The target is a GreA/GreB family elongation factor from Bradyrhizobium.

Target sequence: MISDTTAWSSAVRLGCEVKFVEIGTSHLRRGRLVLPDETRTANCISVLSPIGTALLGLGPGQSIRWTERGRERSLAVLEVRASGVSPQT

Starting binder sequence: SEIFEFKRKDYTLTLEDTGGGFVSFIFKKNGRIVSSRNFPKDTVEEQFKDMSPEMKKRLIENIFSIFEEELQ

Predicted structure:
Amino acid sequence: MISDTTAWSSAVRLGCEVKFVEIGTSHLRRGRLVLPDETRTANCISVLSPIGTALLGLGPGQSIRWTERGRERSLAVLEVRASGVSPQT
Amino acid sequence: SEIFEFKRKDYTLTLEDTGGGFVSFIFKKNGRIVSSRNFPKDTVEEQFKDMSPEMKKRLIENIFSIFEEELQ
């Protein structure tokens, strides 16, 4: 039995780095989920933002669709790294 | 002033306008404050205002979970 505990236990949580794509744009994005008051450094995503709200709790291979300002948006999670672990690129 | 209150069992999550351009998420257990965080009012209100009802619920549940994890 091959266990991939990283993938199984790697739901997006505060402090995780996430690789994802916004469906419709096909733009690959990467970011770390943070609280709004923790940092304004590059590649941080506030858990209070629409993207951050959508991402939190998703695992690799999962997607979510939501409405923002009357427009549908959708993203798919590709990779999740636990806090303090850099994603491979 | 209070913007939102969400209760579950012996926990309460409140969002309050604390002035100065900030709002506070206040987490209580059995009526006692056990955690709180201040955030820029414009950031919180703008995101909360534009969300669908299902996303608002998701946001509230996300914040609740974050506070619960901090208590562990």

Every structure and every effect on binding described here comes from computer prediction, and none has been measured.

The first step makes two mutations in the binder, Q47R and M55E. Q47, in helix 1, rests against the target's L48 and S49 and hydrogen-bonds to the S49 backbone. M55, in helix 2, lies against the target's T53, A54 and W66. Together, the mutations are predicted to strongly disfavor binding. The variant cannot be placed reliably on the target, perhaps because charges now sit against largely nonpolar surfaces. The starting design remains the baseline.

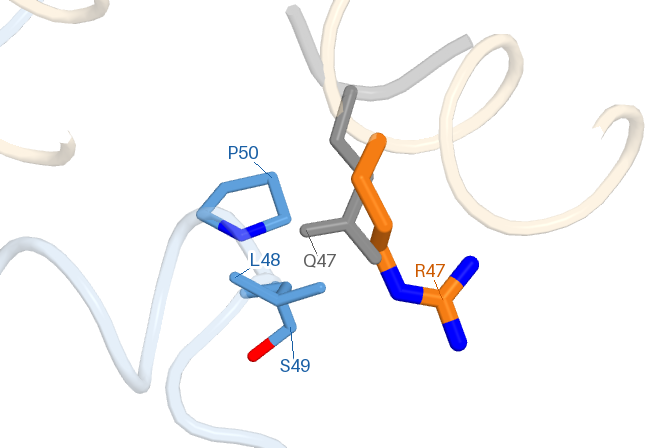
Q47R near the target's L48, S49 and P50, overlaid on the earlier pose, with the old side chain gray, the new one orange and target residues blue. Throughout, dashed lines are the polar contacts of just the one model drawn; the discussion ignores those that don't recur across predictions.

Next come D50K and I66F. The binder's loop residue D50 forms a salt bridge with the target's R69, while I66, in helix 2, grazes the target's L14, V47 and L56. For this pair, predicted binding is much lower, and no dependable pose emerges. A lysine facing an arginine would turn attraction into repulsion, though the bulkier F66 may contribute.

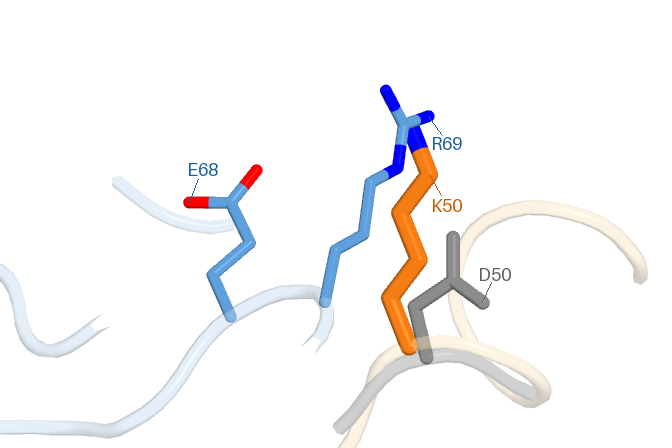
D50K beside the target's E68 and R69, overlaid on the earlier pose.

R37T and Q47L change an arginine in strand 4 that leans on the target's L35, and the glutamine over its L48 and S49. They presumably make the binder far inferior to the baseline, leaving its placement uncertain. Threonine may be too short to reach L35, and leucine cannot hydrogen-bond through its side chain.

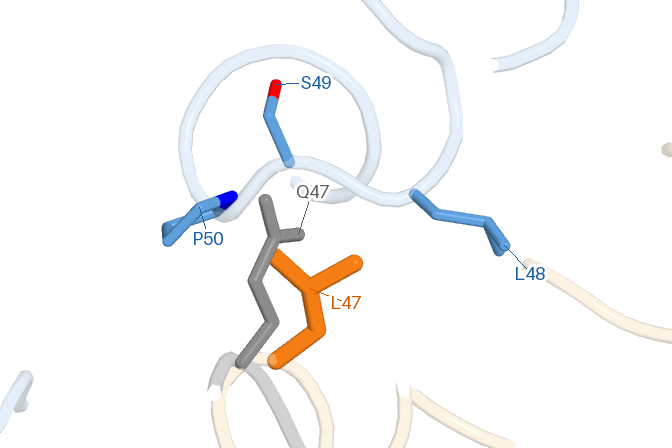
Q47L with the target's L48, S49 and P50.

Q47S is then paired with N62K. The binder's N62, in helix 2, hydrogen-bonds to the backbone of the target's T53 and touches its L56, while Q47 bonds to the target's S49. Swapped into the baseline, these mutations severely impair modelled binding. There is no trustworthy pose to inspect, but altering both backbone-binding amides at once may be too disruptive.

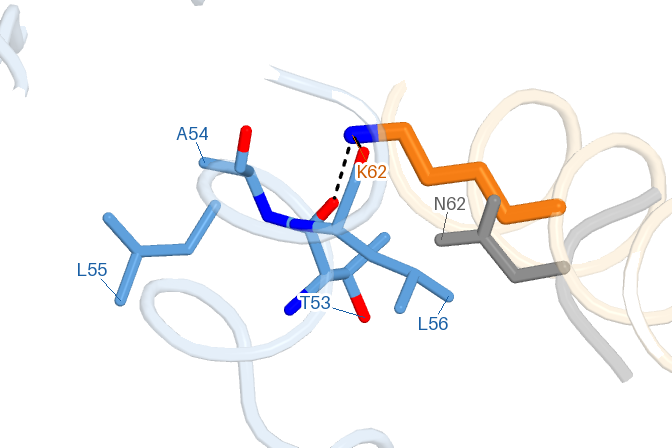
N62K near the target's T53, A54, L55 and L56.

The following step combines R37V with L59W. R37 contacts the target's L35, and L59, in helix 2, contacts its L48. The pair is predicted to weigh heavily against binding, and the complex is left poorly defined. Tryptophan may be too large for the space between helix 2 and the target, although the short, branched valine could also be responsible.

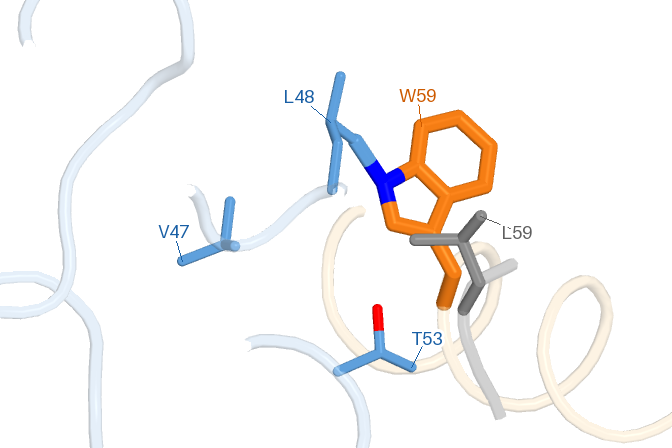
L59W among the target's V47, L48 and T53.

R58K and E69Y both lie in helix 2. R58 hydrogen-bonds to the backbone of the target's T53, A54 and L56 and lies against T53 and I64; E69 forms a salt bridge with the target's R13. Computed binding is far lower, with no convincing pose. Lysine keeps the charge but lacks arginine's broad array of hydrogen-bond donors, and tyrosine cannot form the salt bridge, so either could matter.

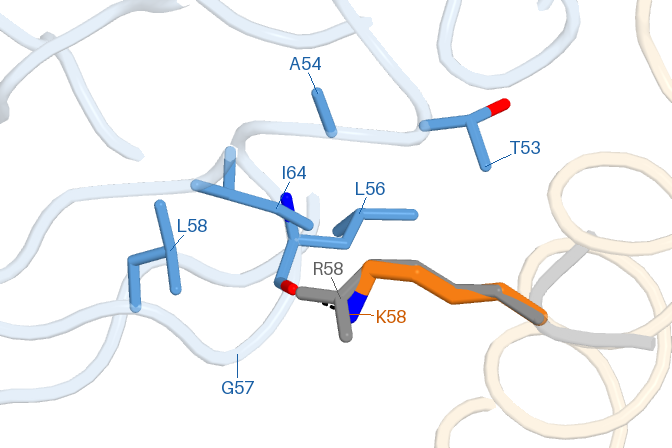
R58K with the target's T53, A54, L56, G57, L58 and I64.

F39Y adds a hydroxyl to a strand 4 ring that covers the target's L35 and P36, and Q47I replaces the glutamine at its L48 and S49. The resulting binder is expected to be far inferior to the baseline, and its position is unresolved. Isoleucine removes a polar group, while tyrosine brings one to a greasy patch; their effects cannot be separated.

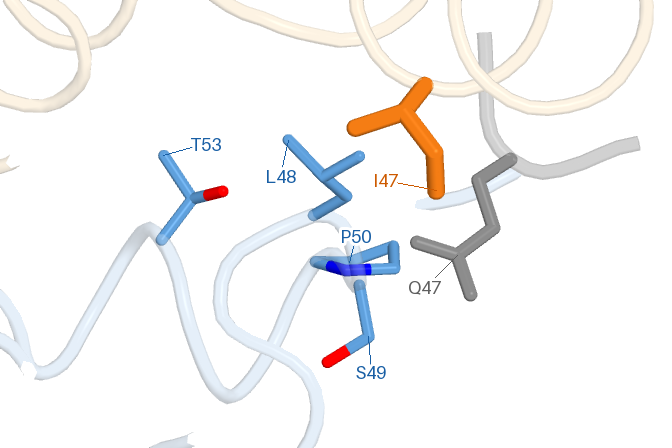
Q47I near the target's L48, S49, P50 and T53.

S52H is tried with I66F. The binder's loop residue S52 only brushes the target's T67, and I66 lightly touches its L14, V47 and L56. These mutations impair predicted binding. H52 makes no lasting contact, F66 settles against the target's L14 and L35, and the pose shifts. The binder's R37 gains a salt bridge to the target's D37, but D50 loses its bridge and Q47 its backbone hydrogen bond. The larger ring may pull the binder into a less suitable position.

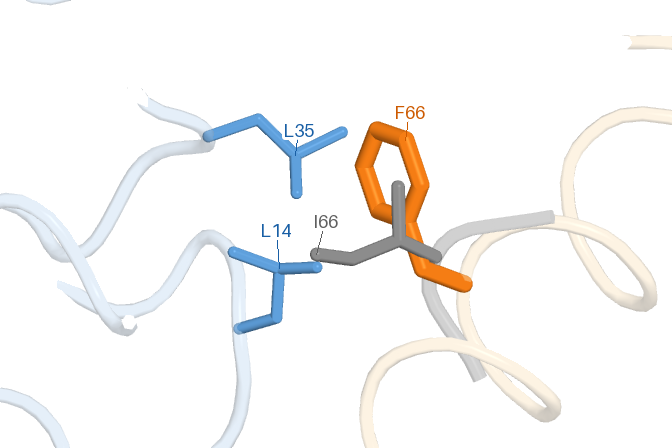
I66F with the target's L14 and L35, the old binder overlaid on the new pose.

The next mutations are R37K and L59A, at the binder residues touching the target's L35 and L48, respectively. This combination is predicted to favor binding. K37 keeps the L35 contact, and A59 now meets the target's T53. Elsewhere, the binder's V44 and F48 close onto the target's L48, and its I66 onto L14. A smaller residue at 59 plausibly lets the helices seat more snugly, which fits the earlier tryptophan result, though K37 may share the credit. Both mutations enter the baseline.

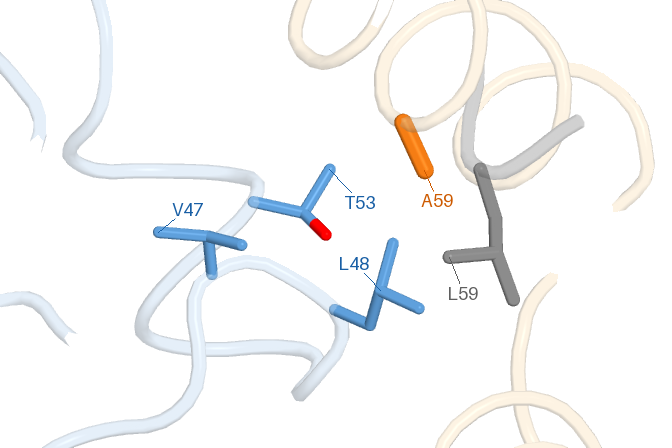
L59A with the target's V47, L48 and T53.

F39Y returns, alongside E70G. F39 now spans the target's L35, P36 and D37, whereas E70, in helix 2, has no stable contact. For this variant, modelled binding is lower. Y39 retains P36 and D37 but loses L35, suggesting that the hydroxyl displaces the ring. Glycine makes no contact either and could loosen the end of the helix.

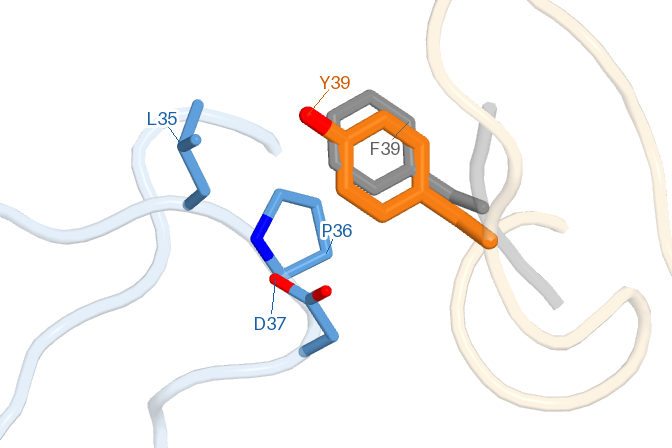
F39Y against the target's L35, P36 and D37.

F27L, in strand 3, and P40S, in strand 4, alter binder residues that have no consistent contact with the target. They presumably make the binder superior to the baseline. L27 stays out of the interface, while S40 forms a backbone hydrogen bond to the target's D37. Proline lacks a backbone NH, so replacing it probably supplies the donor, although L27 might help through the binder's own packing. Both are carried forward.

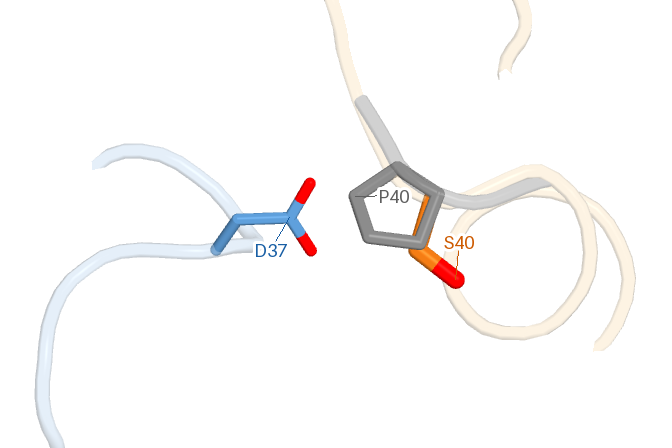
P40S beside the target's D37.

Q47L is now combined with S52M. In this baseline, Q47 hydrogen-bonds to the target's S46 and the S49 backbone and contacts L48; S52 skims its T67. The swap sharply impairs predicted binding. L47 touches the target's P36, S46, L48 and S49 but forms neither hydrogen bond. M52 reaches T67, while the binder's M51 loses the target's T53. Extra nonpolar contact seems a poor substitute for polar bonding at 47, though M52 may also disturb its loop.

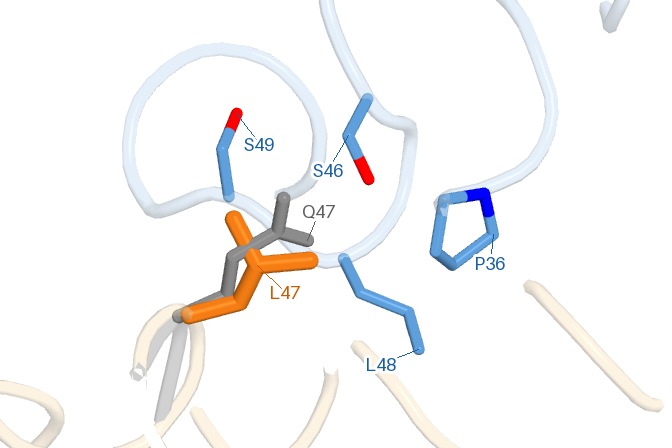
Q47L with the target's P36, S46, L48 and S49.

F25L shrinks a strand 3 residue that rests on the target's L48, and S65F enlarges a helix 2 residue with no regular target contact. The pair is computed to strongly disfavor binding and yields no reliable complex. Losing the ring may open a gap in the hydrophobic cluster around L48, or the new phenylalanine may get in the way.

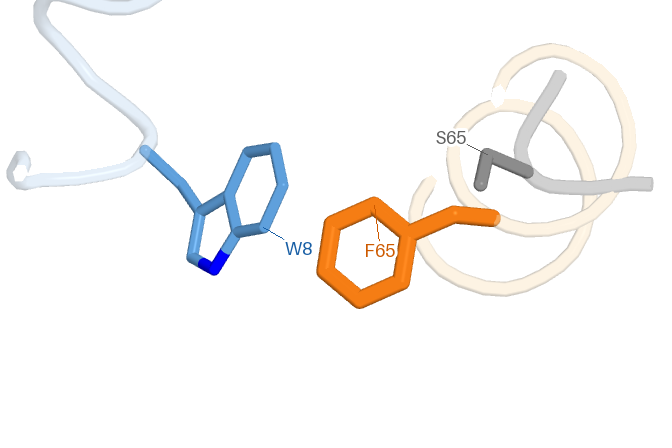
S65F near the target's W8.

Q47D and I63M come next. Q47 hydrogen-bonds to the target's S46 and S49, and I63, in helix 2, touches its L48. With these mutations, predicted binding is higher. D47 keeps the S46 hydrogen bond and the contacts with L48 and S49, but gives up the bond to the S49 backbone, which therefore appears dispensable. M63 still meets L48. A carboxylate may be a better partner for the serine, or flexible methionine may fit the leucine better; the contacts alone do not explain the gain. Both join the baseline.

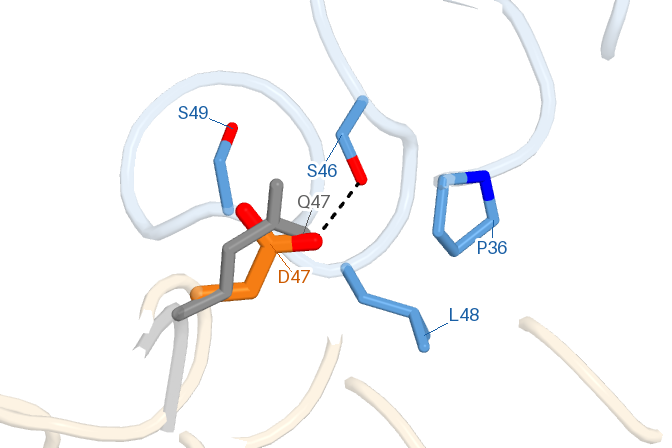
Q47D with the target's P36, S46, L48 and S49.

S52N accompanies N62K. S52 is at the edge of the target's T67, and N62 bonds to its T53 backbone and touches L56. These mutations are expected to leave the binder inferior to the baseline. N52 remains marginal, and K62 hydrogen-bonds to the backbones of both T53 and L56. Despite some new contacts elsewhere, the binder's M51 and M55 lose the target's T53, and M55 also loses A54. The longer lysine may gain its bond at the expense of neighboring packing.

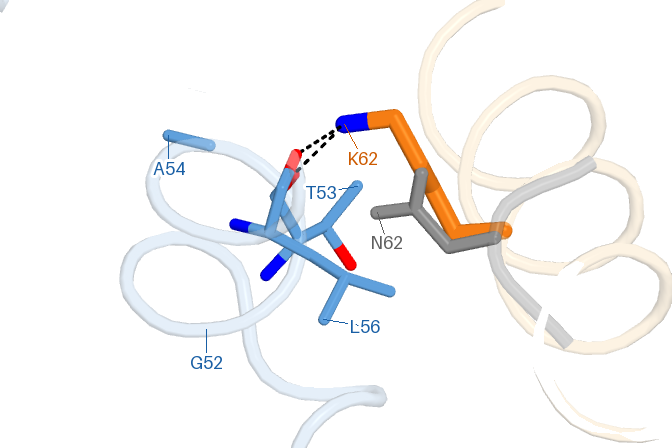
N62K with the target's G52, T53, A54 and L56.

M51S and E69A shorten a loop methionine lying over the target's S49, P50 and T53, and the glutamate paired with its R13. Swapped into the baseline, they leave modelled binding about the same. S51 only grazes P50 and A69 loses the salt bridge, while the binder's M55 picks up P50. That may compensate in part, and an exposed salt bridge often contributes little. The baseline is unchanged.

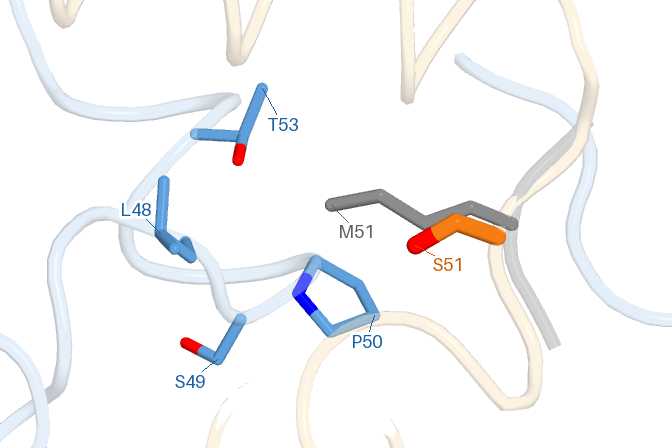
M51S near the target's L48, S49, P50 and T53.

D50E and S52I lie in the same binder loop. D50 pairs with the target's R69 while touching the like-charged E68, and S52 just reaches T67. The combination is predicted to disfavor binding. E50 keeps the salt bridge and stays near E68, though it no longer rests against it, and I52 makes firmer contact with T67. These small differences offer no clear explanation, though larger side chains might strain the loop.

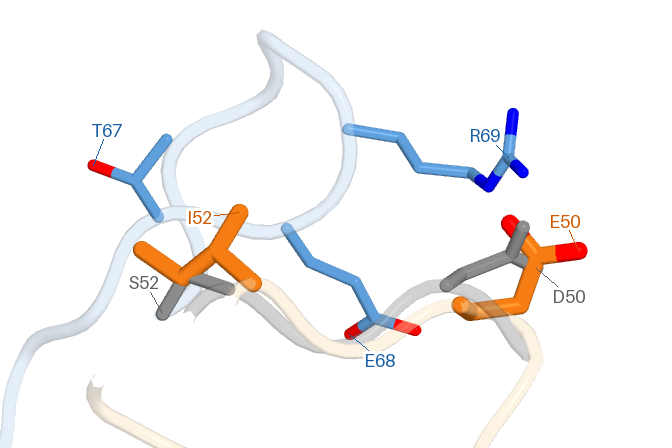
D50E and S52I with the target's T67, E68 and R69.

R58K and N62A alter the helix 2 residues that hydrogen-bond to the target's backbone, R58 at T53, A54 and L56, and N62 at T53. For this pair, computed binding is much lower. K58 merely touches T53, A62 hardly reaches L56, and the hydrogen bonds from both positions disappear. Their loss is the likely cause, and a new contact between the binder's M55 and the target's P50 does not offset it.

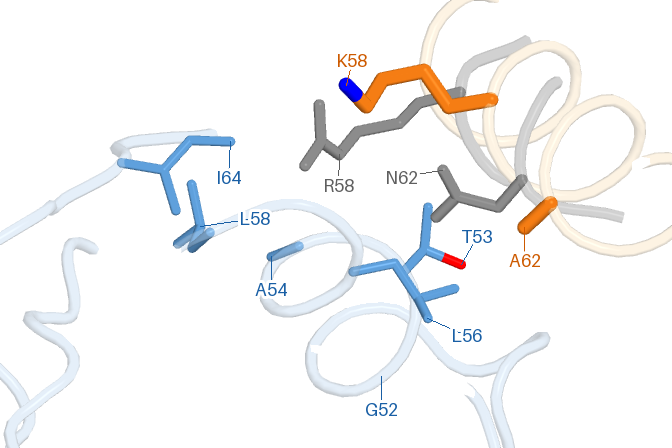
R58K and N62A with the target's G52, T53, A54, L56, L58 and I64.

The best design overall carries F27L, R37K, P40S, Q47D, L59A and I63M. It is predicted to bind far better than the starting design, with a confidently modelled interface.

Final binder sequence: SEIFEFKRKDYTLTLEDTGGGFVSFILKKNGRIVSSKNFSKDTVEEDFKDMSPEMKKRAIENMFSIFEEELQ

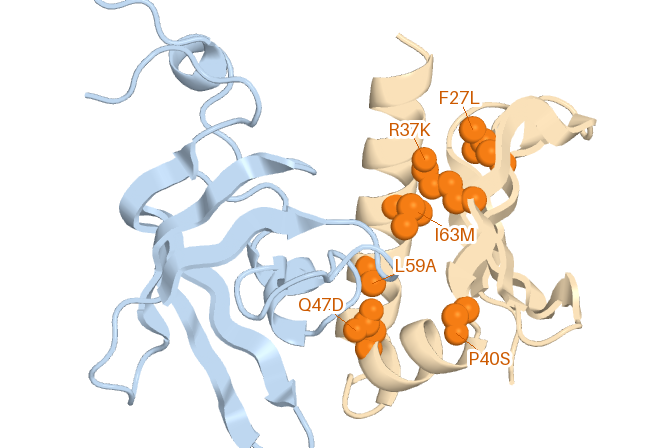
The final complex, with the target pale blue, the binder pale orange and side chains that differ from the start shown as orange spheres.

Because mutations come in pairs, preferences at single positions remain inferences. The predictions favor a hydrophobic cluster around the target's L48, built from the binder's F25, V44, F48 and M63, with a small residue at 59 and M55 covering the target's T53, A54 and W66. Beside this, they favor arginine at 58 and asparagine at 62 to engage the target's backbone around T53 to L56.

At the edges, the predictions favor the binder's aspartate at 47 for the target's S46, aspartate at 50 for R69, phenylalanine at 39 for L35 and P36, a free backbone NH at 40 for D37, and isoleucine at 66 for L14 and V47. The binder's M51 and E69 appear more expendable. Variants with nonpolar residues at 47, a positive charge at 50, lysine at 58 or 62, short branched residues at 37, tyrosine at 39, or added bulk at 52, 59 or 66 all fare worse in the models, so those are the changes to avoid.